Reading an antibody interface on holo-[acyl-carrier-protein] synthase

The starting design is an antibody Fv that sits against a largely helical surface of holo-[acyl-carrier-protein] synthase from Hydrogenovibrio crunogenus. All structures and binding effects described here are computed, and none has been measured.

Target: MIVGIGTDLVEIARIAALMTKRNEVFAKRILAQQELERFKQHGQPEKFLAKRWAAKEAISKALGTGFTQGVCFTDMIIGHTDQGQPLIELTGKTAEIAQQLGIENWSISISDEAHYAVAFVIAESRS

Starting design: VH: EVQLVESGGGLVQPGGSLRLSCATSGFTGSISLVSWVRQPPGKALEWLGFIILSSPFSTTEYSASVKGRFSISRDNSQSILYLQMNTLRAEDSATYYCARDKLTPEPKEYWGQGTSVTVSS VL: DIVMTQSPSSLAVSAGEKVTMSCKSSQSLLSSFNNKNALAWYQQKPGQSPKLLIYWASTRASGVPDRFTGSGSGTDFTLTINGVQAEDLAVYYCKQDYDSDTFGGGTKLELK

Predicted starting complex, target first:
């Protein structure tokens, strides 16, 4: 059963402007520790961060909480399969909230183009 | 169009509290950055802190000079930002500005007119 | 916090002259993200709010006359006014926005 859905659209230029002002400090507020190494190696870091922002905002919407009750960006890890498909892993308080809601499976799609990144997230329970 | 109007300034005794408001328009769910800046009479500008706005997310940061005494918050329903000032001192007397950066490719900053705060006995 | 040091604290020049003022930061403002310096210049005329003149160290904001030029990189930055005019009477501030925001102490421009 679908417990929730979320989507978010992010203008990449706004992320780029924040990165110029906040550089690595801003990235550390958005990215889980496990994501920081890939960020440092990424050739287009503004796109990398914009996609994570969109994905993590979409997750918060699918949870129905936004960034309240201890739900935060750094609890969310956006991984990928060997073929490059995105995967969601939750930790900390955010994972506890998801478990309380009965969420057992996450599906995510992320797309970007020259100006925008978009993410779409589905949270599902067993039945 | 973006407009910023500060209000809530006035005379307050040392140790007192005061809440300043920054009324903004044009909050559409896009990311933006709003700062509070003060200027004592005849002195330099001093940054106090900022709030990064995205719907529903917000993040604040403060200068060392006011951290722990001042806090920035927002009213999501009315597009109003607040600067709560506690434990006020004479050196907090200044004109207080709010300023918004829309974080576009061509940066465009909007400043309010300022509101005056006087801390004296 | 990043410390911003401006010099001189004041200048007096004749109209039409070239003015140069300095801003130094306690650490590099060059962003590894986009190779731009997170340094802005502001003009504050008497009784007015500050106005953005220059961002990214050298890019003029919309509507700013060509006589205003920003230069420098890393820790050393310069604002130049080529052919000072009467309306340029103001205090000029640099501001870093690399990490938080920090203003310099200002340079007051006076006309002889």
């Amino acid at each position: 059963m679908i417990v929730g859905i979320g989507t978010d659209l992010v203008e990449i230029a706004r992320i780029a402007a924040l990165m110029t002002k906040r550089n690595e400090v801003f990235a550390k507020r958005i990215l889980a520790q496990q994501e920081l190494e890939r960020f440092k190696q990424h050739g287009q870091p503004e796109k990398f961060l914009a996609k994570r922002w969109a994905a993590k905002e979409a997750i918060s919407k699918a949870l129905g909480t936004g960034f309240t009750q201890g739900v935060c960006f750094t609890d969310m890890i956006i991984g990928h399969t060997d073929q490059g498909q995105p995967l969601i892993e939750l930790t900390g308080k955010t994972a506890e909230i998801a478990q309380q809601l009965g969420i057992e499976n996450w599906s995510i799609s992320i797309s970007d183009e020259a100006h925008y990144a978009v993410a779409f997230v589905i949270a599902e329970s067993r039945s | 169009e973006v407009q910023l109007v500060e209000s809530g300034g006035g005379l307050v005794q040392p140790g007192g509290s005061l809440r300043l408001s920054c009324a903004t328009s044009g909050f559409t769910g896009s990311i933006s950055l709003v700062s509070w800046v003060r200027q004592p009479p005849g002195k330099a500008l001093e940054w106090l802190g900022f709030i990064i706005l995205s719907s529903p997310f917000s993040t604040t940061e403060y200068s060392a000079s006011v951290k722990g005494r001042f806090s920035i918050s927002r009213d999501n329903s009315q597009s109003i930002l607040y600067l709560q000032m506690n434990t006020l001192r004479a050196e907090d007397s200044a004109t207080y500005y709010c300023a918004r950066d829309k974080l576009t490719p061509e940066p465009k900053e909007y400043w309010g007119q300022g509101t005056s705060v006087t801390v004296s006995s | 916090d990043i410390v911003m040091t401006q010099s001189p604290s004041s200048l007096a020049v004749s109209a039409g002259e070239k003015v140069t003022m300095s801003c130094k930061s306690s650490q590099s403002l060059l962003s590894s993200f986009n190779n731009k310096n997170a340094l802005a210049w502001y003009q504050q005329k008497p009784g007015q709010s500050p106005k953005l003149l220059i961002y990214w160290a050298s890019t003029r904001a919309s509507g700013v006359p060509d006589r205003f030029t920003g230069s420098g990189s890393g820790t050393d930055f310069t604002l130049t006014i080529n052919g000072v005019q009467a309306e340029d009477l103001a205090v000029y501030y640099c501001k870093q926005d690399y990490d938080s925001d920090t203003f310099g102490g200002g340079t007051k421009l006076e006309l002889k």

Binder residues carry H: or L: for the heavy or light chain and are numbered sequentially along each; target residues have no prefix. H:I31, H:L33 and H:L103 lie along the helix bearing R14 and L18, while CDR-H2 reaches F26, W53 and F67. H:D101 and L:D101 form salt bridges with K21 and R22, respectively, and L:F33 rests on M19 and P45. Each design below is compared with the baseline, the best design up to that point.

H:I52, in CDR-H2, packs against L18 and F26. What does H:I52→K do?

Result: The modelled interface deteriorates sharply. No reliable pose emerges, so there are no new contacts to read. A likely reason is that lysine brings a charge to a greasy patch that cannot compensate for it.

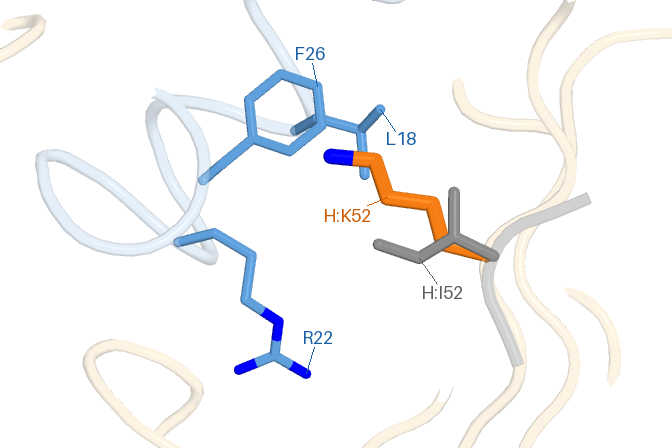
H:I52→K overlaid on the starting pose near L18, R22 and F26, with the old side chain gray, the new one orange and target residues blue. These views use one predicted model apiece and draw its polar contacts as dashes; some don't hold up in repeat predictions, and the text doesn't count them.

H:P107, in CDR-H3, has no lasting target contact, and L:D99, in CDR-L3, only grazes R22 and V25. How does H:P107→E with L:D99→T fare?

Result: Predicted affinity rises, and both swaps enter the baseline. H:E107 forms a salt bridge with R14, while L:T99 brushes K21 and R22. H:K102 loses its backbone hydrogen bond to R14, and the positive H:R100 now lies near that arginine. The new charge pair is a plausible source of the gain, though the swaps are not tested separately.

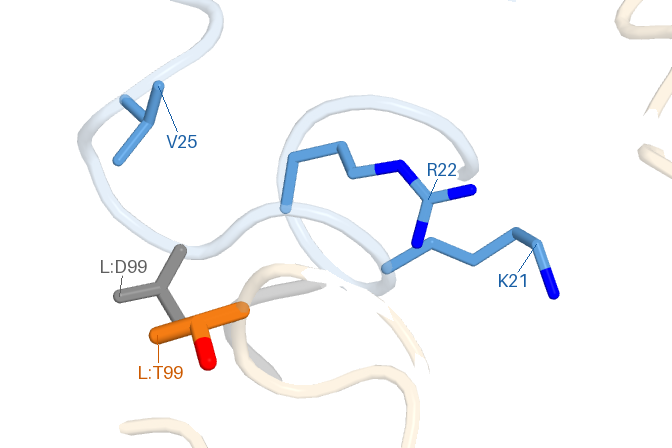
L:D99→T beside K21, R22 and V25.

In this baseline, H:F57 of CDR-H2 lies against W53, F67 and F73, whereas L:L30 of CDR-L1 makes no steady contact. What follows from H:F57→G with L:L30→R?

Result: Predicted binding is essentially unchanged, so the baseline stays. Glycine just skims F67 and T68, and L:R30 finds no regular partner. The contacts do not explain why losing the ring costs so little.

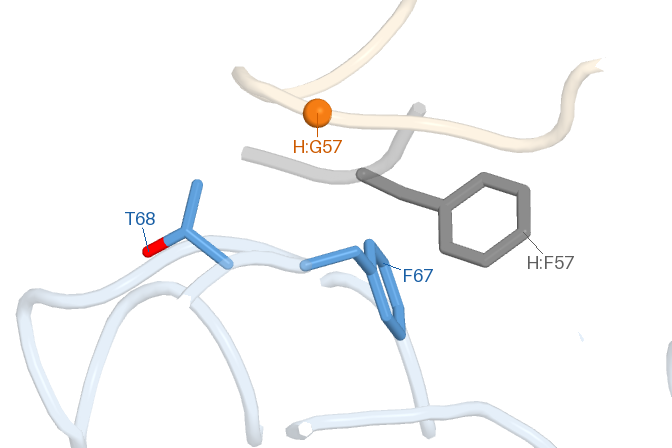
H:F57→G near F67 and T68, with the old binder laid onto the new pose.

H:L33, in CDR-H1, touches L18 and K21, and L:F33, in CDR-L1, touches M19 and P45. Where do H:L33→E and L:F33→I take the design?

Result: It comes out behind in the prediction. The glutamate forms salt bridges with K21 and R22 but leaves L18; the isoleucine keeps M19 and P45 and adds N23. Exposed salt bridges may be poor payment for nonpolar packing, although the missing aromatic ring could also matter.

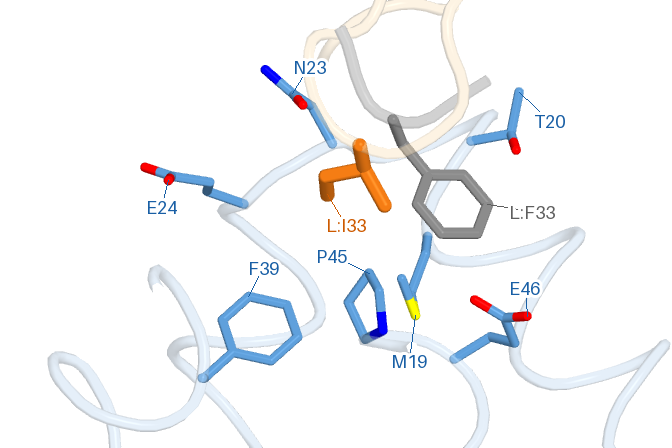
L:F33→I among target residues including M19, N23, F39 and P45.

H:L103, in CDR-H3, rests on R14, A17 and L18, while L:D97, in CDR-L3, packs against K21 and pairs with its charge. What happens with H:L103→I and L:D97→G?

Result: The pair is predicted to weaken binding. Isoleucine no longer reaches A17, glycine gives up the salt bridge, and H:I52 slips off L18. Either altered branching or the lost charge could be responsible.

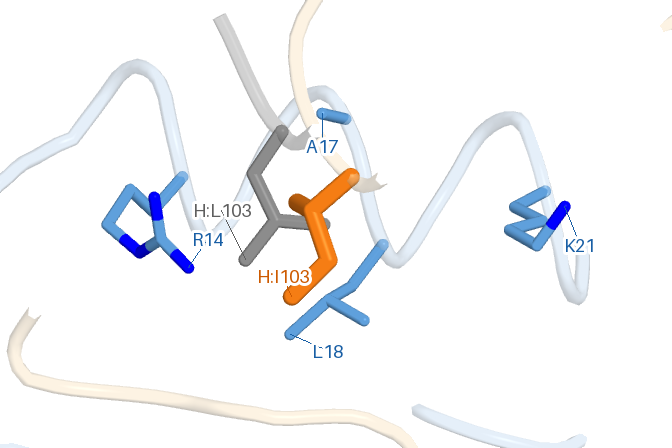
H:L103→I beside R14, A17, L18 and K21.

H:F57 still sits against W53, F67 and F73. What does H:F57→G do by itself?

Result: The design stays level with the baseline in the prediction and is not kept. The ring's packing disappears, but the glycine backbone hydrogen-bonds to the target's E57. A more flexible loop may recover what the side chain supplied.

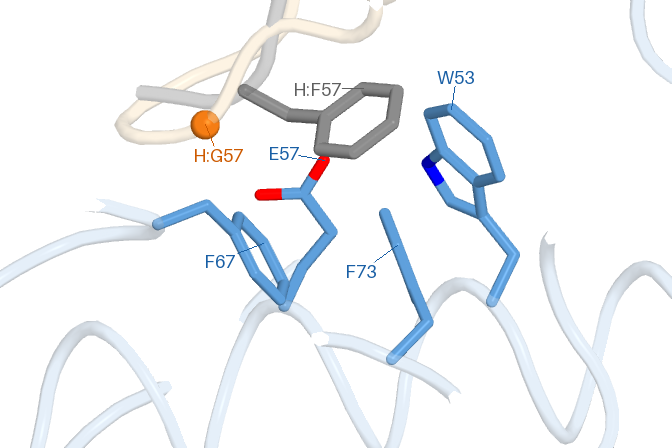
H:F57→G near W53, E57, F67 and F73.

Next door in CDR-H2, H:P56 touches K61 and G66. How does H:P56→L compare?

Result: Predicted affinity rises substantially, and leucine joins the baseline. It keeps both contacts and adds F67. The gain belongs to this single swap, probably through better reach toward F67, relief from proline's backbone constraint, or both.

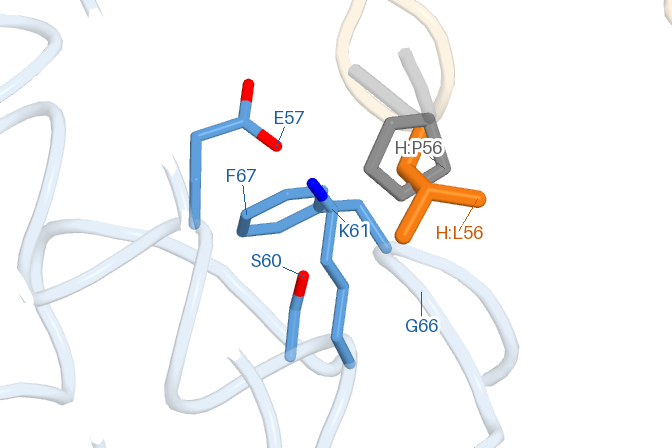
H:P56→L near K61, G66 and F67.

H:L56 now packs against K61, G66 and F67, and L:T99 makes a backbone hydrogen bond to R22. What comes of H:L56→T with L:T99→S?

Result: The modelled interface holds about steady, and the baseline stands. Threonine keeps all three contacts and hydrogen-bonds to E57 and the backbone of F67. Serine only brushes K21 and R22, and H:I31 loses packing on R14 and I15. Gains and losses may cancel, and position 56 apparently accepts some polarity.

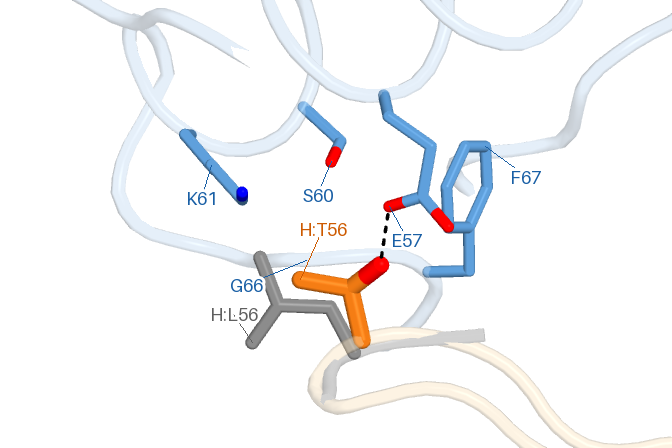
H:L56→T near E57, K61, G66 and F67.

H:F57 currently contacts I30, W53, F67 and F73, while L:L30 still has no steady partner. What about H:F57→Y with L:L30→R?

Result: This design comes out ahead in the prediction, and both swaps are carried forward. Tyrosine keeps the three aromatic neighbours but not I30, and the arginine stays clear of the target. L:F33 trades A16 and E46 for F39. Tyrosine seems the likelier contributor, since L:L30→R made no evident difference alongside H:F57→G, but the contacts offer no clear explanation.

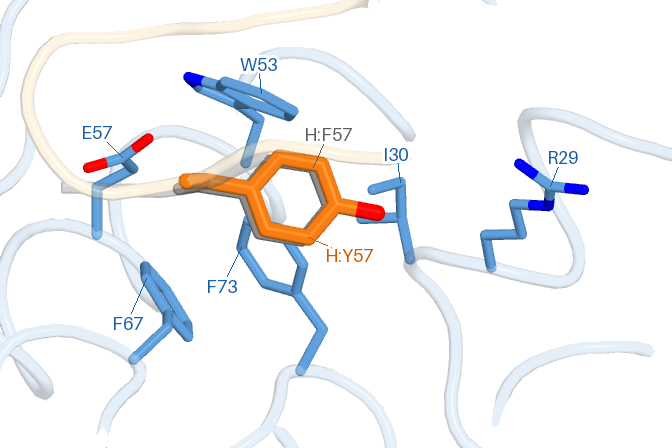
H:F57→Y near I30, W53, F67 and F73.

With H:Y57 against W53, F67 and F73, and L:T99 lightly touching K21 and R22, what is the effect of H:Y57→R and L:T99→S?

Result: The swaps are predicted to destabilize the complex severely. Arginine retains only F67, serine grazes K21, and H:T59 loses its hydrogen bond to R29. The serine appeared earlier in a neutral pair, which points toward the arginine. Because glycine was tolerated here, a bulky positive group near R29 is a more plausible problem than ring loss alone.

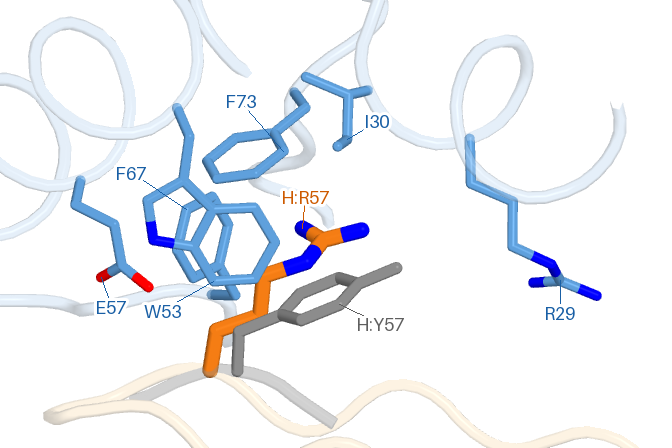
H:Y57→R near R29, W53, F67 and F73.

H:L56 covers K61, G66 and F67, and H:E107 pairs with R14. How do two amides, H:L56→N and H:E107→Q, perform?

Result: Predicted affinity falls. Asparagine hydrogen-bonds to E57 and S60 and keeps K61 and F67, but loses G66. Glutamine hardly reaches R14, and H:T104 also leaves it. Losing the salt bridge is a reasonable explanation, though asparagine may share the blame.

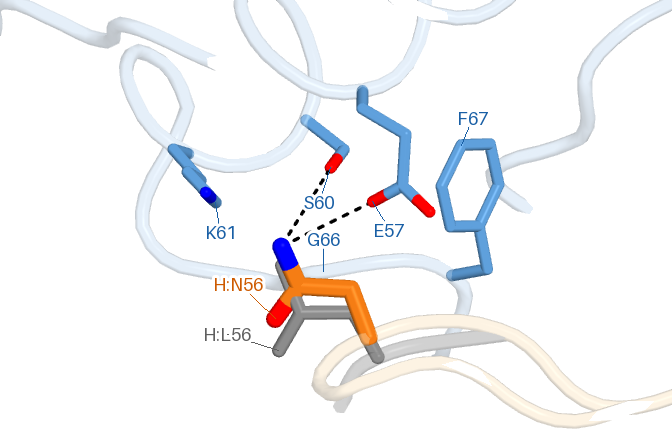
H:L56→N near E57, S60, K61 and F67.

H:L103 remains on R14, A17 and L18. What does H:L103→S do alone?

Result: The modelled interface deteriorates. Serine stays against R14 and hydrogen-bonds to it, but abandons A17 and L18. The new bond apparently cannot replace leucine's nonpolar coverage of the helix.

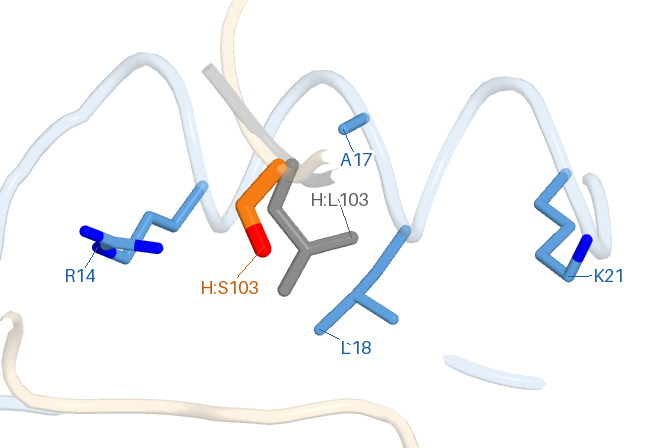
H:L103→S beside R14, A17 and L18.

H:L56 packs against K61, G66 and F67. How does its isomer fare in H:L56→I?

Result: Predicted affinity is about the same, so leucine stays. Isoleucine keeps K61 and F67 and exchanges G66 for E57, suggesting that exact branching matters little here.

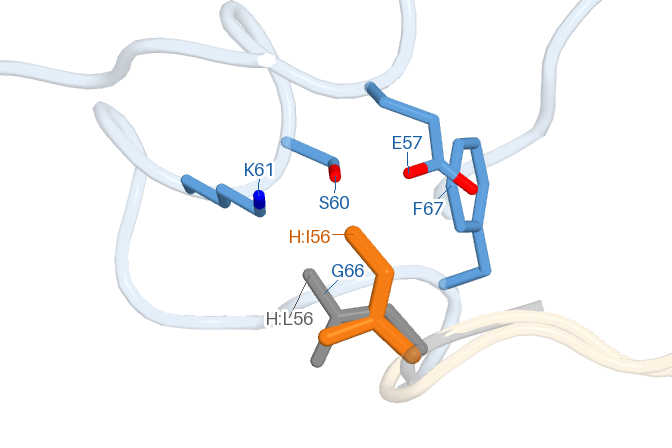
H:L56→I near E57, K61, G66 and F67.

In CDR-H2, H:I52 sits on L18 and F26, and H:T59 packs against R29 and hydrogen-bonds to it. What happens with H:I52→W and H:T59→E?

Result: The design comes out far behind in the prediction. Glutamate forms a salt bridge with R29, while tryptophan keeps F26 but trades L18 for R22. H:L33 also loses L18, and H:L56 loses F67. The large ring may push neighbouring residues out of place, although its effect cannot be separated from the glutamate's.

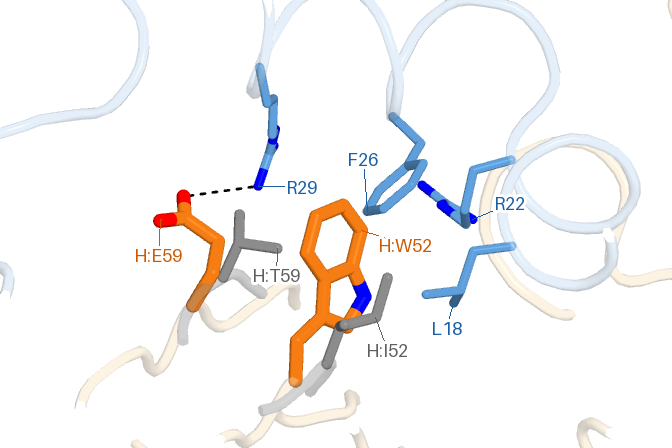
H:I52→W and H:T59→E near L18, R22, F26 and R29.

The best design overall carries H:P56→L, H:F57→Y, H:P107→E, L:L30→R and L:D99→T. It comes out far ahead of the start in the prediction, with a confidently modelled interface.

Final design: VH: EVQLVESGGGLVQPGGSLRLSCATSGFTGSISLVSWVRQPPGKALEWLGFIILSSLYSTTEYSASVKGRFSISRDNSQSILYLQMNTLRAEDSATYYCARDKLTPEEKEYWGQGTSVTVSS VL: DIVMTQSPSSLAVSAGEKVTMSCKSSQSLRSSFNNKNALAWYQQKPGQSPKLLIYWASTRASGVPDRFTGSGSGTDFTLTINGVQAEDLAVYYCKQDYTSDTFGGGTKLELK

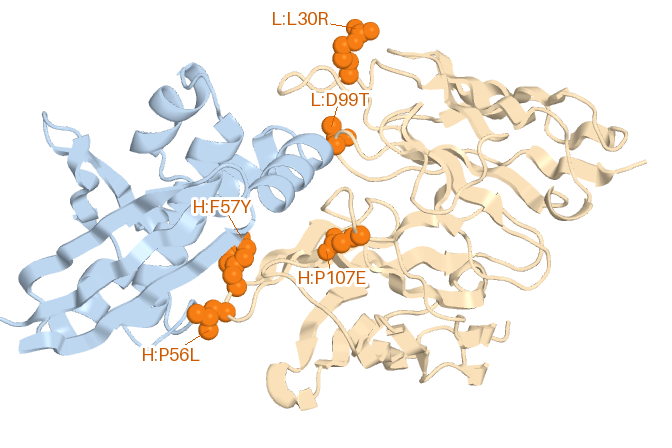
The whole final complex, with the target pale blue, the binder pale orange and side chains that differ from the start as orange spheres.

For this target, the predictions favor nonpolar coverage of L18 and its neighbours, supplied by H:I31, H:L33, H:I52 and H:L103. Around F67, they favor leucine over proline at H:56, with isoleucine and probably threonine as equals, and the best design has tyrosine at H:57 facing W53, F67 and F73. Acidic side chains appear to suit the basic residues alongside, with H:E107 at R14 and H:D101 and L:D97 at K21, though that evidence comes from paired swaps.

The predictions argue most directly against lysine at H:52 and serine at H:103, and less directly against tryptophan at H:52, arginine at H:57 and glutamate at H:33. They favor adding polar contacts only where the packing on L18 and F67 survives.